Mutating a minibinder against a Nocardia recombinase domain

The target was a resolvase/invertase-type recombinase catalytic domain-containing protein from Nocardia, possibly just one domain of it: MRQRPTAIGYLRRDVSGVSWEWHEVRIRGMARRFGYDLADTVAAGSGADRSLPRLLELVRGMDVDAVITPSLVHLGGELPDDLLRLCEINTFEPEATYAARTPVRWEGYR

The starting design was a 70-residue minibinder: SLKEMIEITANTIEKLYEYRGMFIRINDELEEMGDYENAEIAQEIIYELAVAIHRSRKLLIKLVEEYRAQ

The predicted pose of the binder on its target:
Amino acid sequence: MRQRPTAIGYLRRDVSGVSWEWHEVRIRGMARRFGYDLADTVAAGSGADRSLPRLLELVRGMDVDAVITPSLVHLGGELPDDLLRLCEINTFEPEATYAARTPVRWEGYR
Amino acid sequence: SLKEMIEITANTIEKLYEYRGMFIRINDELEEMGDYENAEIAQEIIYELAVAIHRSRKLLIKLVEEYRAQ
Repeated sequence: MRQRPTAIGYLRRDVSGVSWEWHEVRIRGMARRFGYDLADTVAAGSGADRSLPRLLELVRGMDVDAVITPSLVHLGGELPDDLLRLCEINTFEPEATYAARTPVRWEGYR
Repeated sequence: SLKEMIEITANTIEKLYEYRGMFIRINDELEEMGDYENAEIAQEIIYELAVAIHRSRKLLIKLVEEYRAQ
């Protein structure tokens, strides 16, 4: 059975401001450019400081390969390590790709 | 050994990310030139690399789980 790599778009409308619809278009374009099927785009409302935990649950539940967001500001201004351990993160303002990290607790070869 | 396979798989995944990035750049340039026929080929390669990354990460996770279970 063929499995298509998937991405989830993520943006905060309060961060995107007047550009939020354009940001959705760019998310879809980046997913296509990077070879992903865009499963959903989550547009969090203002004051959604709990939206990162919900994004983590969604990524785990759907076995998502990538999150696409306009910038790290949408994710709280820093690269969230717990998300990056699950999937790739891509931004376009500026354009950057953060490769998914090795699974947690890779240590102790004995 | 499991340890060696984990290291090889992890290092290979890093290379796959690099190669996908190279073909994304090639696709971008071909589209800018209007060479959409060859851009389509680059897009197919990008897709295959994304699949390889996905599957390689699944293998890596399984190998790490086995190593920890020893």

The site on the target took in the N-terminal residues R2 to P5, a helix end and loop from R32 to Y36, the acidic D63 and D65, the region around strand residue E88, and a loop from A99 to E107. The binder faced it with two helices. Every structure and binding outcome here was computed, not measured. Each mutant was made from the baseline, the best design up to that point, and compared with it.

K3R, in binder helix 1, left predicted binding about the same. The lysine had made no lasting contact, whereas the arginine lay against target W106. That extra contact brought no clear benefit, and the starting design remained the baseline.

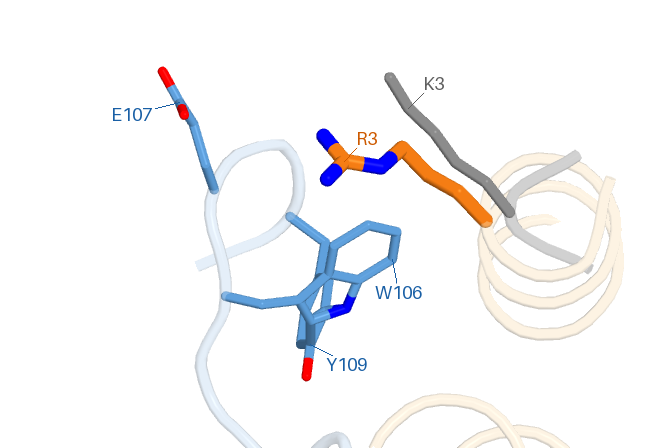
K3R near target W106, E107 and Y109, with the old side chain gray, the new one orange and target residues blue. Throughout, dashed lines are the polar contacts of just the one model drawn; the text counts only contacts that most of the models share.

A50Y, in helix 2, was a predicted loss. The alanine had sat against target P5, but with tyrosine the model could not place the binder with confidence. There may have been too little room for an aromatic ring, though no reliable contacts were available to confirm this.

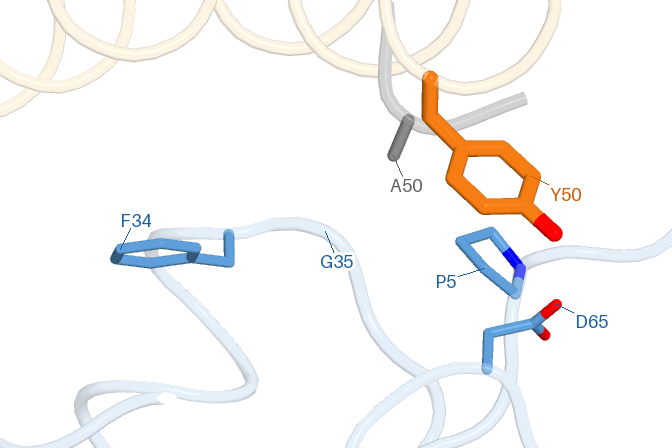
A50Y with target P5, F34, G35 and D65.

A50T with R68E was far more likely to bind, by the model. T50 kept the contact with target P5, added target Y36 and hydrogen-bonded to the backbone of target F34. Threonine is small and offers both a methyl for packing and a hydroxyl for bonding, which plausibly suited this spot. Position 68, late in helix 2, only grazed the target loop before and after. Elsewhere, binder Y17 gained a hydrogen bond to target E88, and binder H54 lost one to target D65. The contacts pointed toward T50, but the mutations were not separated. Both entered the baseline.

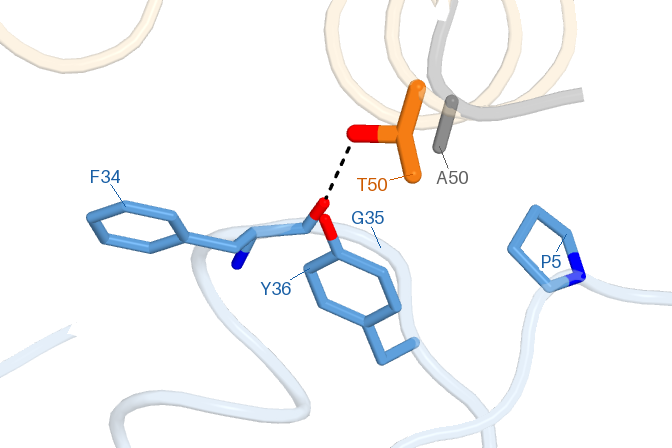
A50T with target P5, F34, G35 and Y36.

Together, G21A, I46V and Y47H gave a predicted gain. In helix 2, Y47 had rested against target R4 and G35, while the smaller histidine hydrogen-bonded to the G35 backbone. V46 touched target F34 as isoleucine had. Position 21 stayed clear of the target, although alanine generally steadies a helix better than glycine. Binder Q43 gained a bond to the backbone of target R32, while binder R55 came near the like-charged target R2. No one mutation could be credited, and all three were carried forward.

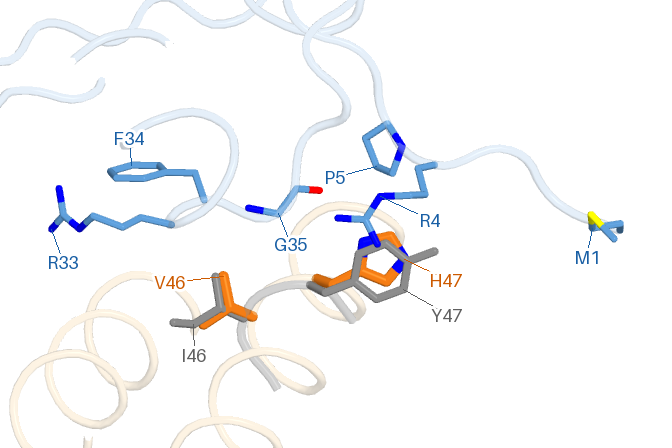
Y47H and I46V with target R4, P5, R33, F34 and G35.

H47R with V64M made no appreciable difference to the prediction. R47 still touched target G35 but lacked the backbone bond. Farther along helix 2, the longer M64 traded target P103 for T102, V104 and W106. The effects may have cancelled, or both may have been small. The baseline stood.

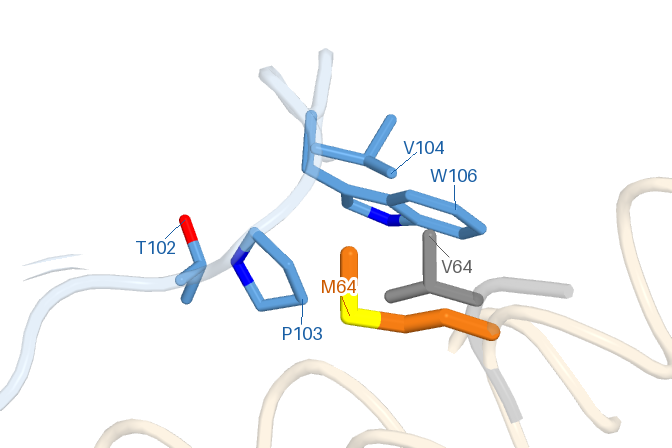
V64M with target T102, P103, V104 and W106.

R20S with K58E produced a large predicted loss. From helix 1, R20 had formed a hydrogen bond to target Y36 and a salt bridge with target E88, and the short serine made neither. K58, in helix 2, had lightly touched target D63 and D65. Glutamate lost that contact, as might be expected of an acid facing acids. Binder H54 also lost its bond to target E88. Either mutation could have contributed.

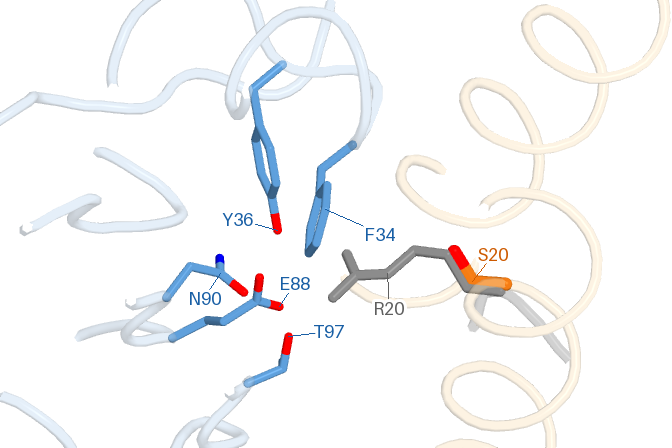
R20S with target F34, Y36, E88, N90 and T97.

T50V made the binder much less likely to bind, by the model. Valine is nearly the shape of threonine and still met target P5 and Y36, but it had no hydroxyl for the target F34 backbone. The bond from binder H54 to target E88 disappeared too. This single swap suggested that filling the space was not enough and that the hydroxyl mattered.

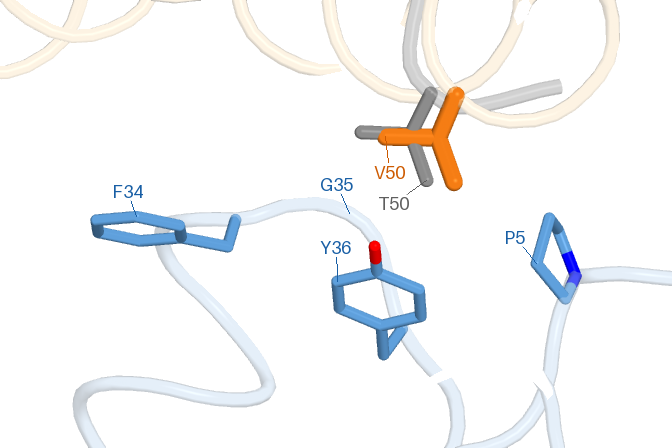
T50V with target P5, F34, G35 and Y36.

Y67A was about neutral in the prediction. Removing the ring near the end of helix 2 ended its contact with target W106, while binder L60 picked up target P103. The tyrosine seemed dispensable in this background, but the baseline retained it.

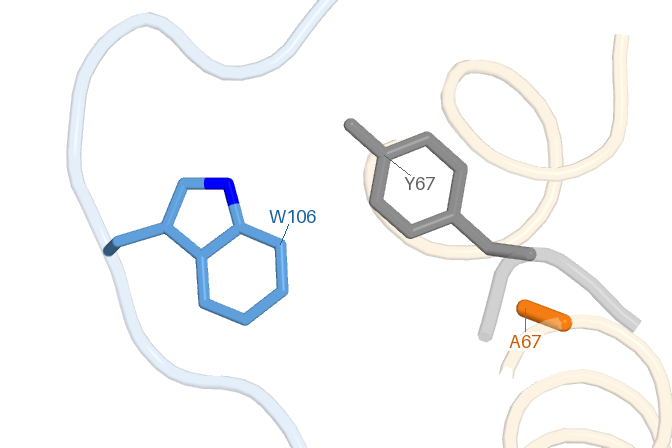
Y67A with target W106.

With A10Q, in helix 1, the model showed a gain. Alanine had made no consistent contact, and the longer glutamine just brushed target T102, V104 and W106. Other binder residues gained more: E7 met target W106, Y67 met target V104, and R57 bonded to the backbone of target L86. Glutamine may have helped indirectly, by settling the loop against both helices. This mutant became the baseline.

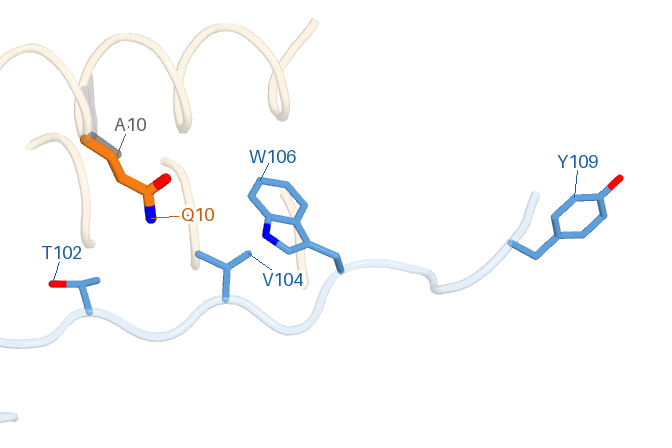
A10Q with target T102, V104, W106 and Y109.

R20Y caused a steep predicted loss. The tyrosine lay against target F34 and bonded to its backbone, but gave up arginine's links to target Y36 and E88. The binder E7, R57 and Y67 contacts that had come with Q10 also vanished. A neutral ring apparently could not replace a long, positive side chain beside target E88, a reading that fitted the earlier serine mutant as well.

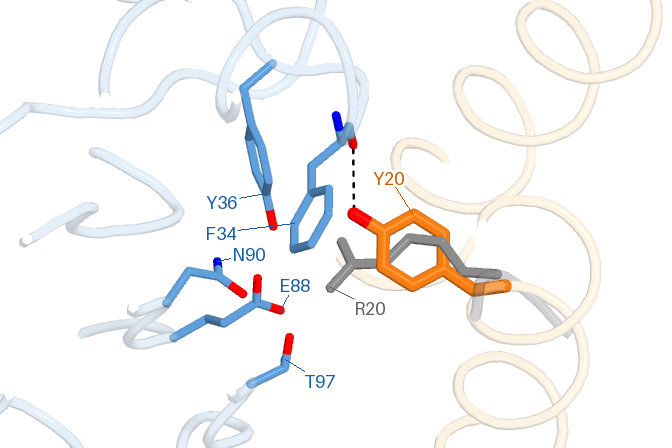
R20Y with target F34, Y36, E88, N90 and T97.

Y17F with V46I was less likely to bind, by the model. F17, in helix 1, still covered target E88, T97 and A99, but without a hydroxyl it could not hydrogen-bond to E88. I46 touched target F34 just as valine had. The missing bond was the visible difference, though a cost from the larger isoleucine could not be excluded.

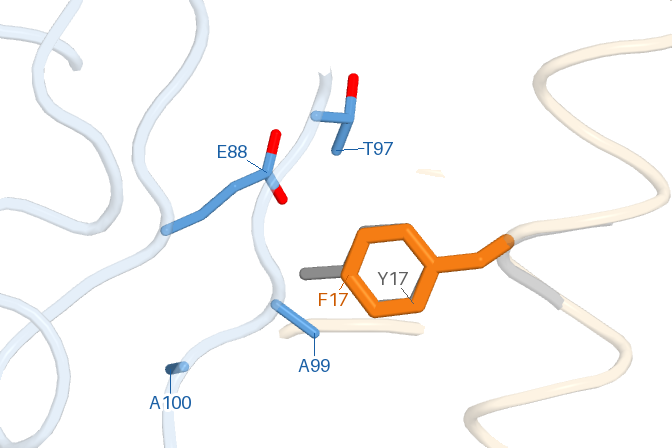
Y17F with target E88, T97, A99 and A100.

Pairing V46I with Y67I led to a predicted loss. I46 again stayed against target F34, while I67 lost the tyrosine's contacts with target V104 and W106. Binder Q10 gained a bond to target T102, but binder Q43 and R57 lost their bonds to the backbones of target R32 and L86. Since Y67A had been tolerated, some suspicion fell on I46, although Y67 might have mattered more once Q10 was present.

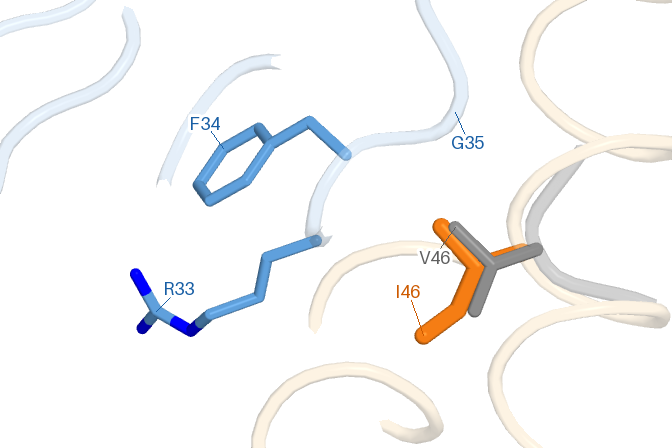
V46I with target R33, F34 and G35.

For R57V, L60F and E68I, all in helix 2, the predicted loss was large. R57 had hydrogen-bonded to target T102 and the backbones of target R85, L86 and R101, and had lain along target A100. Valine, short and nonpolar, kept none of this. F60 added target W106 to its contact with T102, while I68 gave up a bond to the target R105 backbone and only skimmed V104. Losing the arginine's network was the likeliest cause, though it was not isolated.

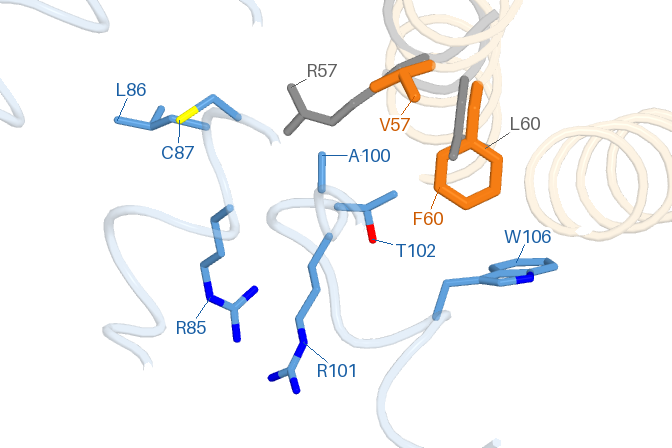
R57V and L60F with target R85, L86, A100, R101, T102 and W106.

Q10Y, R57K and I61H together left the binder far less likely to bind, by the model. Y10 rested on target T102, and H61, in helix 2, exchanged a faint contact with target T102 for a firmer one with P103. K57 kept the positive charge but bonded only to the target A100 backbone. Arginine's broad guanidinium group can bridge several acceptors, so charge alone may have been insufficient, although the other mutations could have shared the blame.

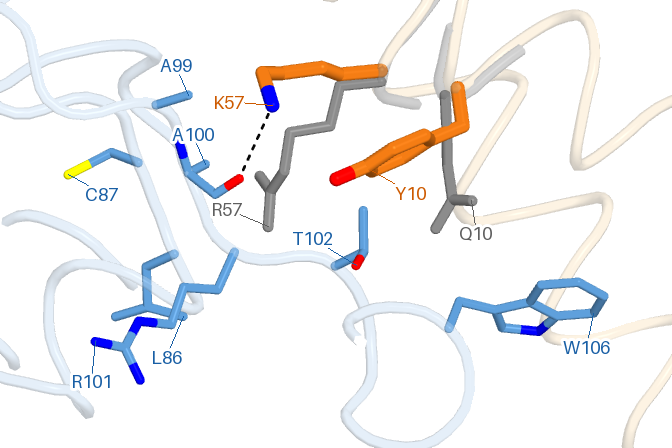
R57K and Q10Y with target L86, A100, R101, T102 and W106.

The combination of Y17R, H47Y and H54Y was a large predicted loss. R17 made a salt bridge with target E88 but left T97. Y47 touched target G35 without bonding to it. In mid-helix 2, H54 had bonded to target Y36 and E88, whereas the bulkier tyrosine bonded to target Q3 and kept only D65 of its old partners. The new salt bridge apparently did not make up for these changes.

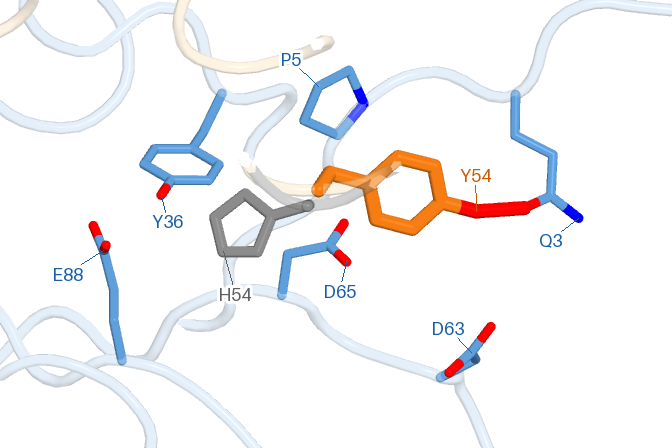
H54Y with target Q3, P5, Y36, D63, D65 and E88.

H47Y, T50V and V51L lowered the modelled likelihood of binding. Y47 and V50 still touched the target but lost the backbone bonds to target G35 and F34. L51 reached target R2 as well as P5. The drop was milder than for T50V alone on an earlier baseline, so the added packing may have compensated in part.

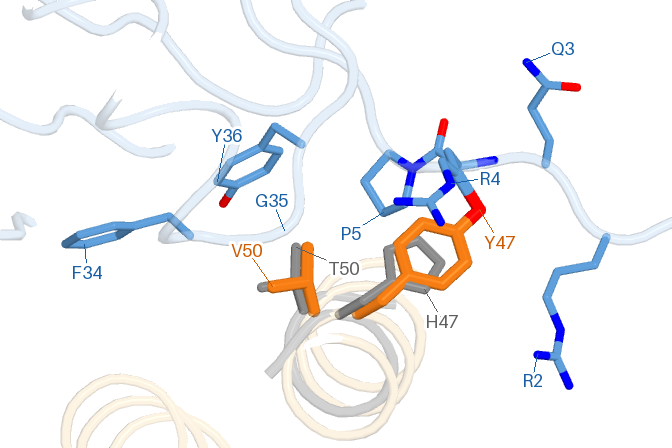
T50V and H47Y with target R4, P5, F34, G35 and Y36.

H47Y, T50D and V51Q gave a large predicted loss. Y47 again lacked the target G35 bond, and Q51 left target P5 for R2 and the Q3 backbone. D50 bonded to target Y36 in place of the F34 backbone and brought a negative charge near target E88. Repulsion probably contributed, as did perhaps the fact that a carboxylate cannot donate a hydrogen bond as a hydroxyl can.

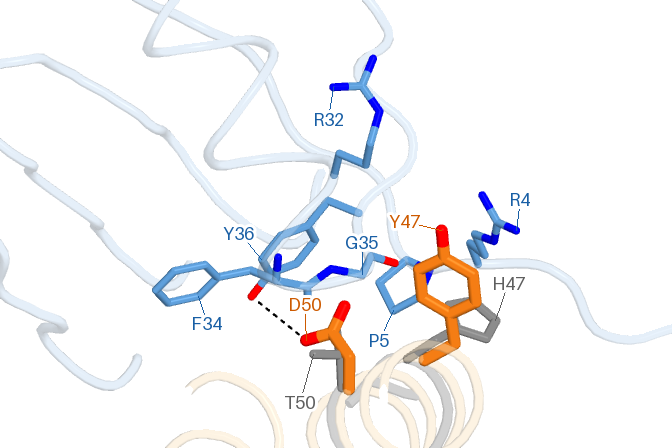
T50D and H47Y with target R4, P5, F34, G35 and Y36.

The best design overall was the baseline that followed A10Q, which also carried G21A, I46V, Y47H, A50T and R68E. By the model, it was far more likely to bind than the start, and its interface was predicted with confidence.

Final sequence: SLKEMIEITQNTIEKLYEYRAMFIRINDELEEMGDYENAEIAQEIVHELTVAIHRSRKLLIKLVEEYEAQ

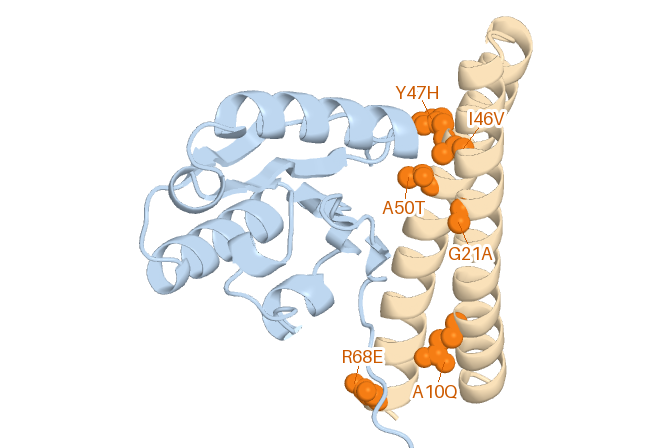
The final complex, with the target pale blue, the binder pale orange and side chains that differ from the start as orange spheres.

The predictions favored a binder that met this target with well-placed polar groups. Support was clearest for threonine at binder position 50, bonding to the target F34 backbone, and arginine at 20, reaching target Y36 and E88. Glutamine at 10, beside the target's W106 loop, also helped. Evidence from combined mutations favored arginine at 57 for the target backbone around L86 and R101, tyrosine at 17 and histidine at 54 for target E88, and valine at 46 and histidine at 47 beside target F34 and G35. Extra contact with target W106 from binder positions 3 or 64 brought no clear gain. The predictions argued against bulk or a missing hydroxyl at 50, against replacing the arginines at 20 and 57, and, less directly, against acidic side chains facing target E88, D63 or D65.